Sixteen Designs Against a Bacterial Acyltransferase

Target, an acyltransferase from Alphaproteobacteria (possibly one domain of it): MRGKLLFFLGAFANGSGSKIVFGRGLRMINSKALKLGERVNFGVMARLECYGQNDAPETLISIGSGTSFGDYCHIGSTTGVKIGRNVLGGSNILIVDHNHGSPSSDLKNKISLEPRNRPLSSKGPITINDNVWIGDNCVILSGVEIGEGAIIAANSVVTSDVAPFELFIKR

Starting binder, an antibody Fv with a heavy chain (HC) and a light chain (LC): VH: QVQLVQSGAEVRKPGASVKVSCKASGDTFTNRRTSWVRQAPGQGLEWMGSILPSIGITAYAQKFQGRVTITADESTSTAYMELSSLRSEDTAIYYCARDLSTNYPFGSWGKGTLVTVSS VL: DIQMTQSPSTLSASIGDRVTITCRASEGIFYHLAWYQQKPGKAPKLLIYKASKLDSGAPSRFSGSGSGTDFTLTISSLQPDDFATYYCQQTDDRPGTFGGGTKLEIK

The predicted pose of the binder on its target:
Amino acid sequence: MRGKLLFFLGAFANGSGSKIVFGRGLRMINSKALKLGERVNFGVMARLECYGQNDAPETLISIGSGTSFGDYCHIGSTTGVKIGRNVLGGSNILIVDHNHGSPSSDLKNKISLEPRNRPLSSKGPITINDNVWIGDNCVILSGVEIGEGAIIAANSVVTSDVAPFELFIKR
Amino acid sequence: QVQLVQSGAEVRKPGASVKVSCKASGDTFTNRRTSWVRQAPGQGLEWMGSILPSIGITAYAQKFQGRVTITADESTSTAYMELSSLRSEDTAIYYCARDLSTNYPFGSWGKGTLVTVSS
Amino acid sequence: DIQMTQSPSTLSASIGDRVTITCRASEGIFYHLAWYQQKPGKAPKLLIYKASKLDSGAPSRFSGSGSGTDFTLTISSLQPDDFATYYCQQTDDRPGTFGGGTKLEIK
């Protein structure tokens, strides 16, 4: 079984260099809002999904040169996901800057809707700075900034900022 | 808030080198980048480079690559910028500035060091 | 490098006016944009970061807006202390490039 598919046509469609590599089963939504640097790699079944709205920036996902992710990684953006240079990510990583509603002080109105019918919400864009290392099975949520050179241990759920060069181990 | 204290004004001849210091007080030096920005008389701001002291990682603007060296001394909380092969167009005020993270801008600035290059 | 185009280069205004200065990036920078004020002989002073967040040392009459490529600094009611040169800076990628500046002068 081939673990990777060289996306020559995908690289041209995104305007990035010819050194971009994706495994088989890549799913993209609104690829014109996707900006990739040189030598960006993803494993199989990657999902890069841009959900632009009226006030959204023209670029919704930006991934810097030399950044690599493993298999089954999912990046979803409504407000912006910026991933820096030379980021190393494992497999099964979820990076999403949105969800279907959240419990808040306006809880009464939101509880009356099924979760799939609630409008998308975001605490703001996600920034993952240069040289960050993200372990397998991590979840990175809206509004998070991960500082340069930080290490995110496998199986972490990141809901708040991580300092530069911090080793984040919490779940 | 961090306070950044820079060394005093310098006068140099063309072809010489100058080394400007920037001492930080009031917060952690090691895990924050210190950047250098210059401003020639009557001109805008120009980023020169930066250092992250904890691991010594530097970045330089291409224009200054090969002429600028940025270093840090953690024991004194001091960053240094050395510019070599000086020319008259290097006459400028040189600022150090502290960023809080890669995506945060310069929240603290030194007062600037005037470097004059004249024959 | 990401180019930052600032306009106008010079702006004349009267005390009490609402003033708008614009900055355009050559490519998308999300919200990674800062505004600085500089008075003659002084270091720049941070006013706005992340496009719209007011620095604790900046007066509340300053506000910022925009995302992507187009950004605006607004002074709601111009005060005598506001006559200075203003710079934007993109903080999305290195080198963190500055706009050319806007000199705000008394009309």

Nothing here was measured: the structures are models, and every verdict on binding comes from a predicted score for the interface. Residues are numbered sequentially along each chain, not by an antibody scheme.

In the starting model, the light chain covers a patch of target strand and loop. LC F30 lies over T59, L60, S62, G80, V81 and K82, while LC D92 holds K82 through a salt bridge and a backbone hydrogen bond. LC Y31 meets P125 and T127, and LC H32 also touches K82 and T127. Charged pairs surround this patch: LC K50 with E145, LC D93 with R85, and LC R94 with D130 and E148. The heavy chain adds HC R33, paired with E148, HC L52 and I55 against F165, and HC T102 and N103 at N129. Each design below changes one or two residues of the template, the best design so far.

1. The first design combines HC N103E and LC D92I. It underperforms the template in silico, so the template stays. In the template, HC N103 hydrogen-bonds to target N129 and LC D92 pairs with K82. The model does not settle on a placement for either new side chain. Isoleucine has no charge to offer K82, which may be part of the cost, but the two substitutions cannot be separated.

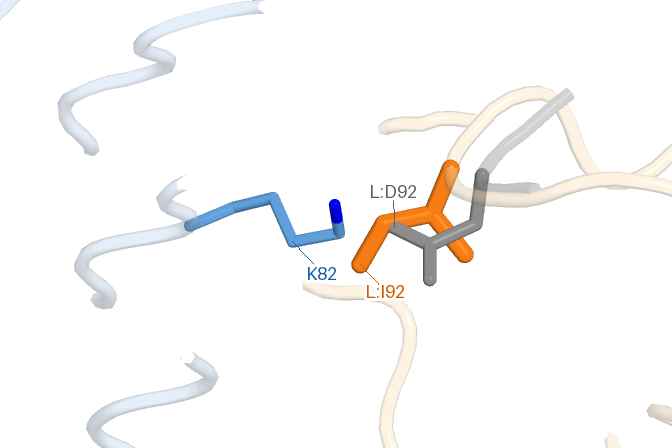
LC D92I beside target K82, with the old side chain in gray, the new one in orange and the target in blue. Here and below, any dashes link polar atoms that lie close in one sampled model; the text counts only contacts that most of the models share.

2. Next come HC Y104P and LC D92E. Predicted affinity falls, and the template is kept. HC Y104 makes only slight contact with target E145, whereas LC D92 is central to the grip on K82. Glutamate keeps the negative charge but is longer, and that extra length may not suit the spot. Proline also stiffens the heavy-chain loop, so the blame stays shared, and neither new residue is placed with confidence.

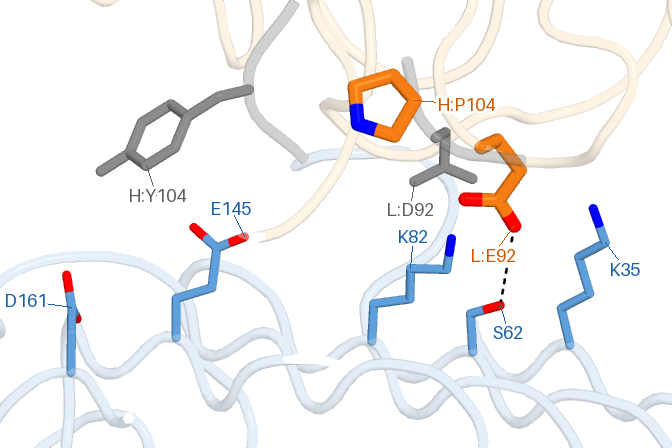
LC D92E and HC Y104P, with target K35, S62, K82, E145 and D161.

3. LC D93S is tested alone. By the model, it is about as likely to bind as the template, and it is not carried forward. The aspartate forms a salt bridge with target R85; the serine, uncharged and shorter, has no lasting contact with the target. Since only this residue changed, the salt bridge probably contributes little to the prediction.

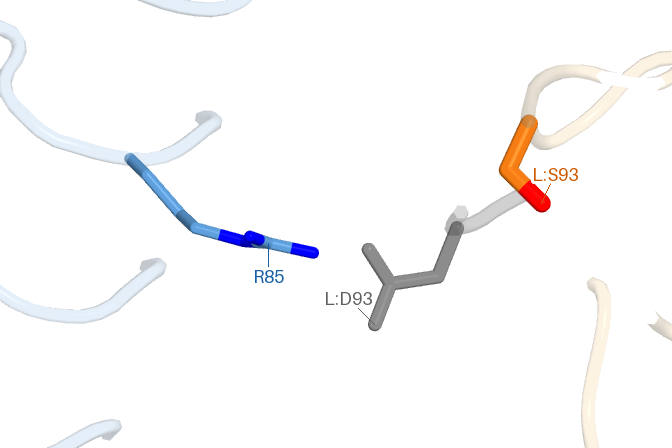
LC D93S, with target R85.

4. This design pairs HC L52W with HC N103L. It is less likely to bind than the template, by the model, and is dropped. HC L52 rests against target F165, and HC N103 hydrogen-bonds to N129. Leucine cannot make that side-chain hydrogen bond, and tryptophan is much bulkier than the leucine it replaces. Either could plausibly hurt, and the model gives no reliable position for either.

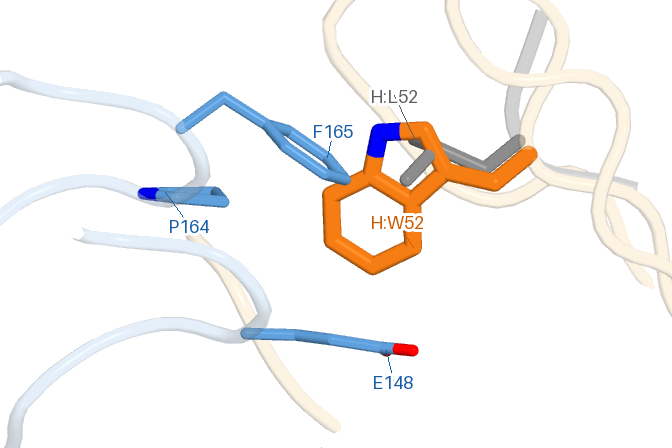
HC L52W, with target E148, P164 and F165.

5. Here HC T102K joins LC F30A. The pair underperforms in silico, leaving the template unchanged. HC T102 sits against target N129, while LC F30 covers six residues from T59 to K82. Alanine is far too small to cover that area, a likely handicap, though the lysine arrived at the same time. Neither new side chain has a dependable modelled position.

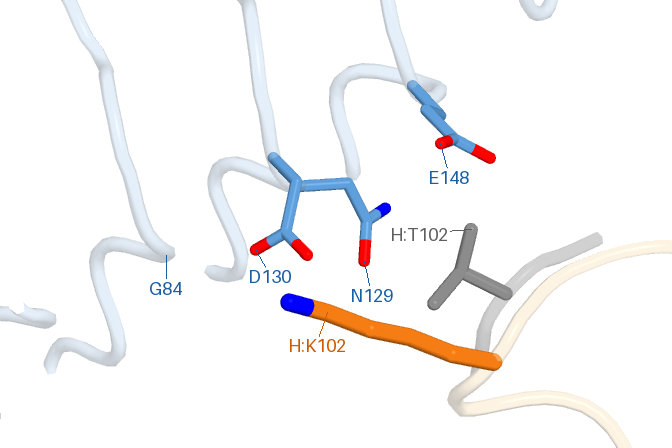
HC T102K laid onto the earlier design's pose, with target G84, N129, D130 and E148.

6. HC R33H and LC D92E are made together. Predicted affinity falls, and neither is kept. HC R33 forms a salt bridge with target E148, and LC D92 forms one with K82. Histidine is shorter than arginine and often uncharged, so it may hold E148 less well. Glutamate at LC 92 has now appeared in two losing pairs, but never alone. The new contacts remain unresolved.

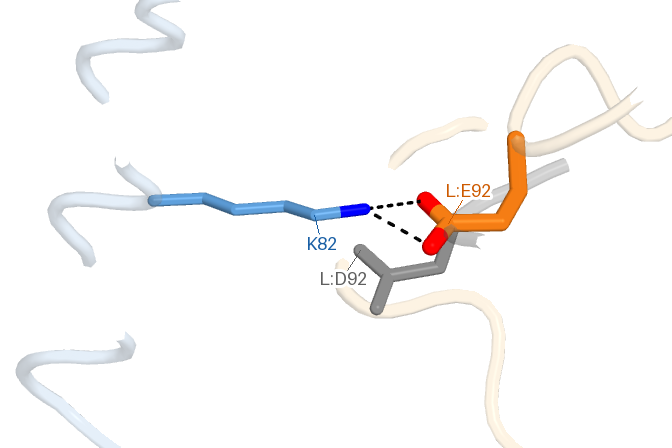
LC D92E, with target K82.

7. Two light-chain substitutions follow, F30L and D92T. By the model, this design is less likely to bind, so the template stands. Leucine keeps LC 30 nonpolar but loses the aromatic ring that spreads over T59, L60 and V81. Threonine keeps some polarity at LC 92 but cannot form a salt bridge with target K82. That lost charge may matter, though the pair hides each share, and the model places neither residue firmly.

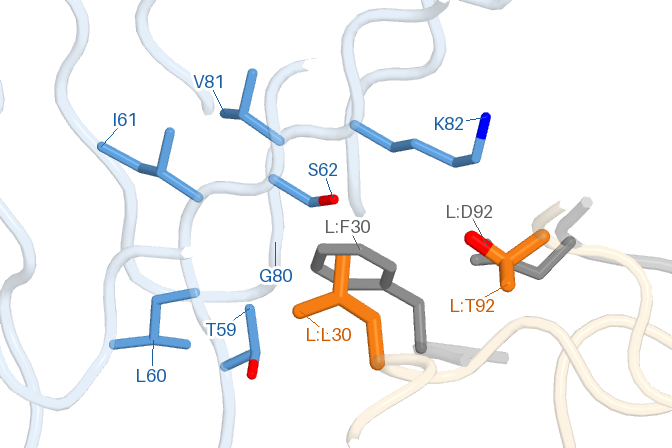
LC F30L and D92T, with target T59, L60, I61, S62, G80, V81 and K82.

8. HC Y104H is combined with LC F30Y. The design underperforms the template in silico and is set aside. HC Y104 barely reaches target E145, so there was little contact to lose there. Tyrosine keeps the ring of LC F30 but adds a hydroxyl, which may sit poorly over a largely nonpolar patch. That remains a guess, since both residues changed and neither is confidently placed.

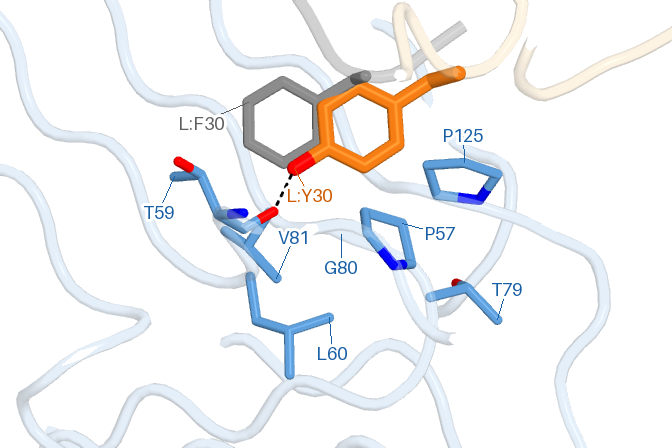
LC F30Y, with target P57, T59, L60, T79, G80, V81 and P125.

9. LC Y31M and LC R94K come as a pair. This design outperforms in silico and becomes the template. The contacts do not explain why. Methionine still packs against target P125 but gives up tyrosine's hydrogen bond to T127. Lysine keeps the positive charge of R94, yet in this model it holds neither D130 nor E148 steadily. The gain belongs to the pair.

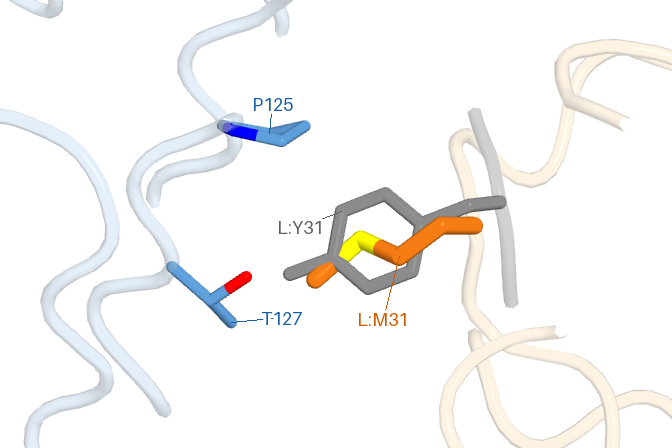
LC Y31M, with target P125 and T127.

10. On the new template, HC I55E is made with LC F30N. Predicted affinity falls sharply, and the template stays. HC I55 packs on target F165, and LC F30 still covers the T59 to K82 patch. Both substitutions replace nonpolar side chains with polar ones, one of them charged, which probably suits these greasy contacts badly. Neither replacement has a trustworthy position.

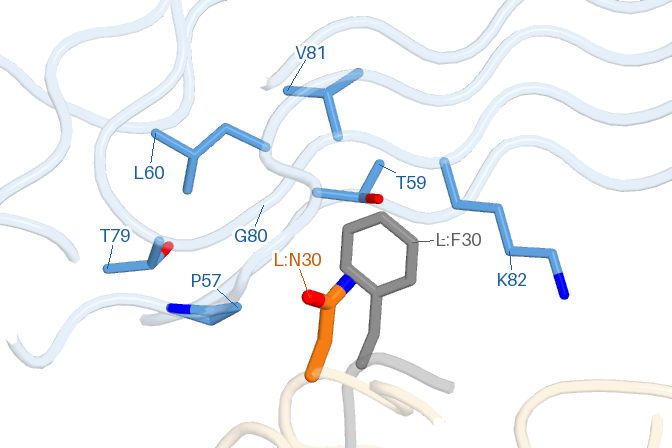
LC F30N, with target P57, T59, L60, T79, G80, V81 and K82.

11. HC R33Y is joined by LC F30H. The model rates this design far less likely to bind, and it is discarded. The salt bridge between HC R33 and target E148 is removed, and the phenylalanine over T59, L60 and V81 gives way to a more polar ring. Histidine may be a poor cover for that patch, but this design alone cannot separate it from the tyrosine. No reliable placement emerges for either.

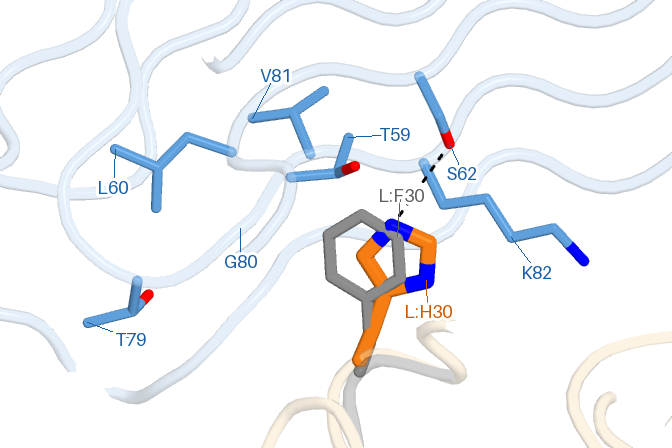
LC F30H, with target T59, L60, S62, T79, G80, V81 and K82.

12. HC R33Y returns, now with LC F30M. Predicted affinity rises, and the design becomes the template. HC Y33 hydrogen-bonds to target E148 and packs on P164, while LC M30 keeps all of the phenylalanine's contacts except S62. A salt bridge between LC E27 and target K35 is lost. Designs 11 and 12 share a template and HC R33Y, so LC 30 alone separates them: methionine is favored over histidine, perhaps because it is less polar.

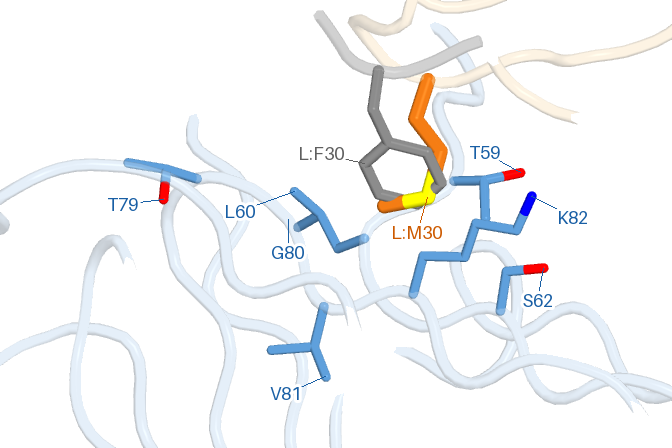
LC F30M, with target T59, L60, S62, T79, G80, V81 and K82.

13. HC L52M and LC K50N are tried together. The design is much less likely to bind, by the model, so the template is retained. HC L52 packs on target F165, and LC K50 forms a salt bridge with E145. Asparagine is neutral and cannot keep that salt bridge, a plausible part of the loss. The effect of methionine cannot be isolated, and both new side chains lack a clear pose.

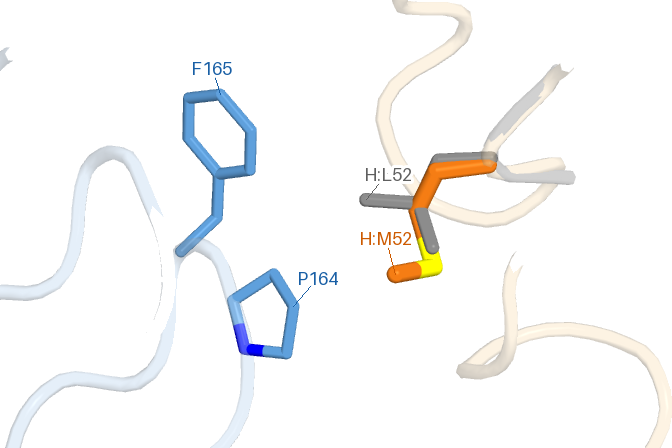
HC L52M laid onto the earlier design's pose, with target P164 and F165.

14. LC D92Y is a single substitution. It outperforms the template in silico and replaces it. Tyrosine gives up the salt bridge with target K82 but keeps the backbone hydrogen bond and the packing there, and it adds a hydrogen bond to S62. Its larger aromatic, polar side chain probably makes up for the lost charge. Elsewhere, HC T102 loses contact with P164 and LC M30 with K82.

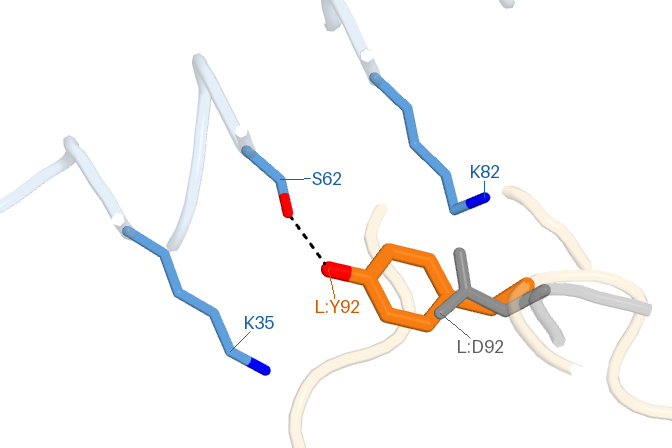
LC D92Y, with target K35, S62 and K82.

15. HC I55G is paired with LC M31W. Predicted affinity falls, and the template is unchanged. Tryptophan does gain contact with target G80 and V81 while holding P125, though it leaves T79, and LC M30 regains K82. Glycine, however, has no side chain to pack on F165, and HC Y33 loses P164. The lost heavy-chain packing may outweigh the light-chain gains, but the pair leaves this open.

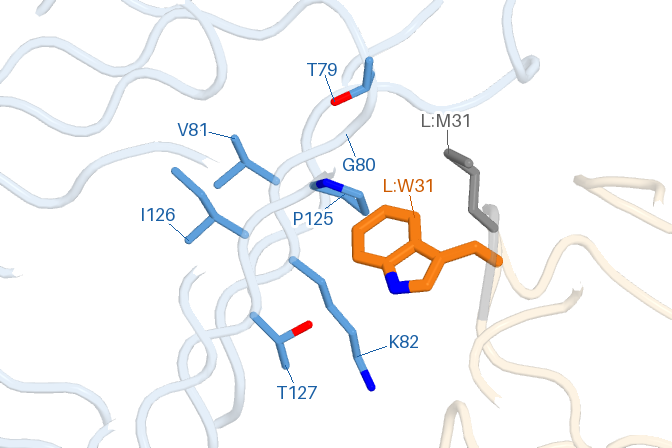
LC M31W, with target T79, G80, V81, K82, P125, I126 and T127.

16. The last design combines HC N31T and HC I55R. It is more likely to bind than the template, by the model, and takes its place. HC R55 still packs on target F165, and its side chain now hydrogen-bonds to that residue's backbone. HC T31 touches A163 and P164 only lightly, and HC T102 regains P164. Arginine's long, polar side chain may explain the gain, though N31T could also contribute.

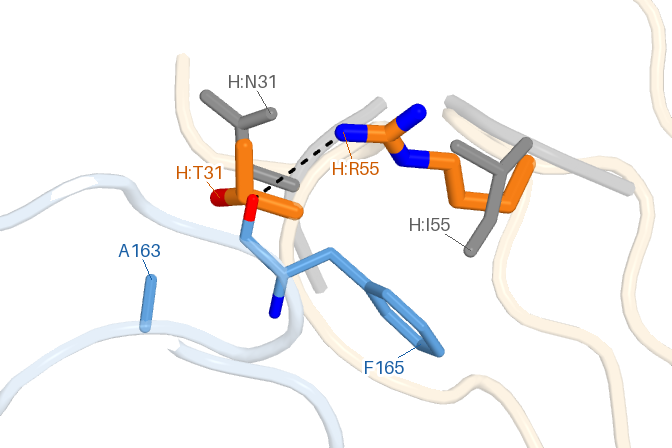
HC I55R and N31T, with target A163 and F165.

The sixteenth design is the overall best, with a predicted affinity far above the start. It carries HC N31T/R33Y/I55R and LC F30M/Y31M/D92Y/R94K.

Final binder: VH: QVQLVQSGAEVRKPGASVKVSCKASGDTFTTRYTSWVRQAPGQGLEWMGSILPSRGITAYAQKFQGRVTITADESTSTAYMELSSLRSEDTAIYYCARDLSTNYPFGSWGKGTLVTVSS VL: DIQMTQSPSTLSASIGDRVTITCRASEGIMMHLAWYQQKPGKAPKLLIYKASKLDSGAPSRFSGSGSGTDFTLTISSLQPDDFATYYCQQTYDKPGTFGGGTKLEIK

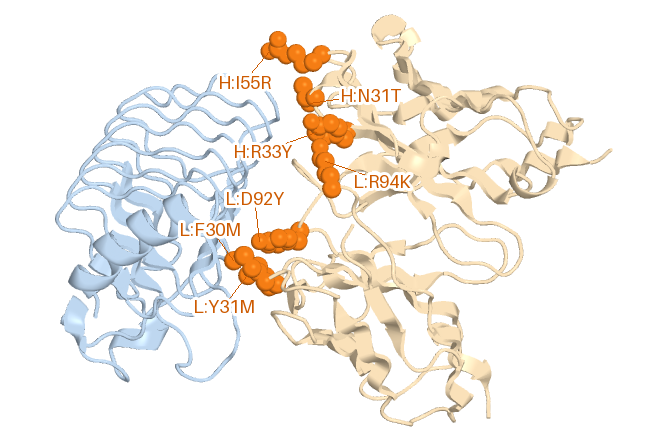
The whole final complex, with the target in pale blue, the binder in pale orange and the side chains that differ from the start as orange spheres.

What does this target want from a binder? On the light chain, the predictions favor a nonpolar, flexible side chain at LC 30, over T59, L60 and G80. Methionine beats histidine there in a direct comparison; the other replacements lost in pairs, so their own effects are uncertain. At LC 92, tyrosine is the clearest lesson, because it won alone by combining contacts to S62 and K82. Isoleucine, threonine and glutamate all appeared in losing pairs. LC M31 packs on P125, and LC K94 reaches E148 in the final model, though why that pair helped is unclear.

On the heavy chain, the predictions favor a tyrosine at HC 33, which can meet both E148 and P164, provided LC 30 suits its patch. At HC 55 they favor a long side chain that can both pack on F165 and hydrogen-bond to its backbone; glutamate and glycine fell in losing pairs. Leucine at HC 52 and lysine at LC 50, facing F165 and E145, are best left alone on this evidence, although their replacements were never tested singly. LC D93 looks more tolerant, since losing its salt bridge with R85 changed little. Above all, the predictions warn against putting polar groups over the LC 30 patch, and against giving up the contacts with F165.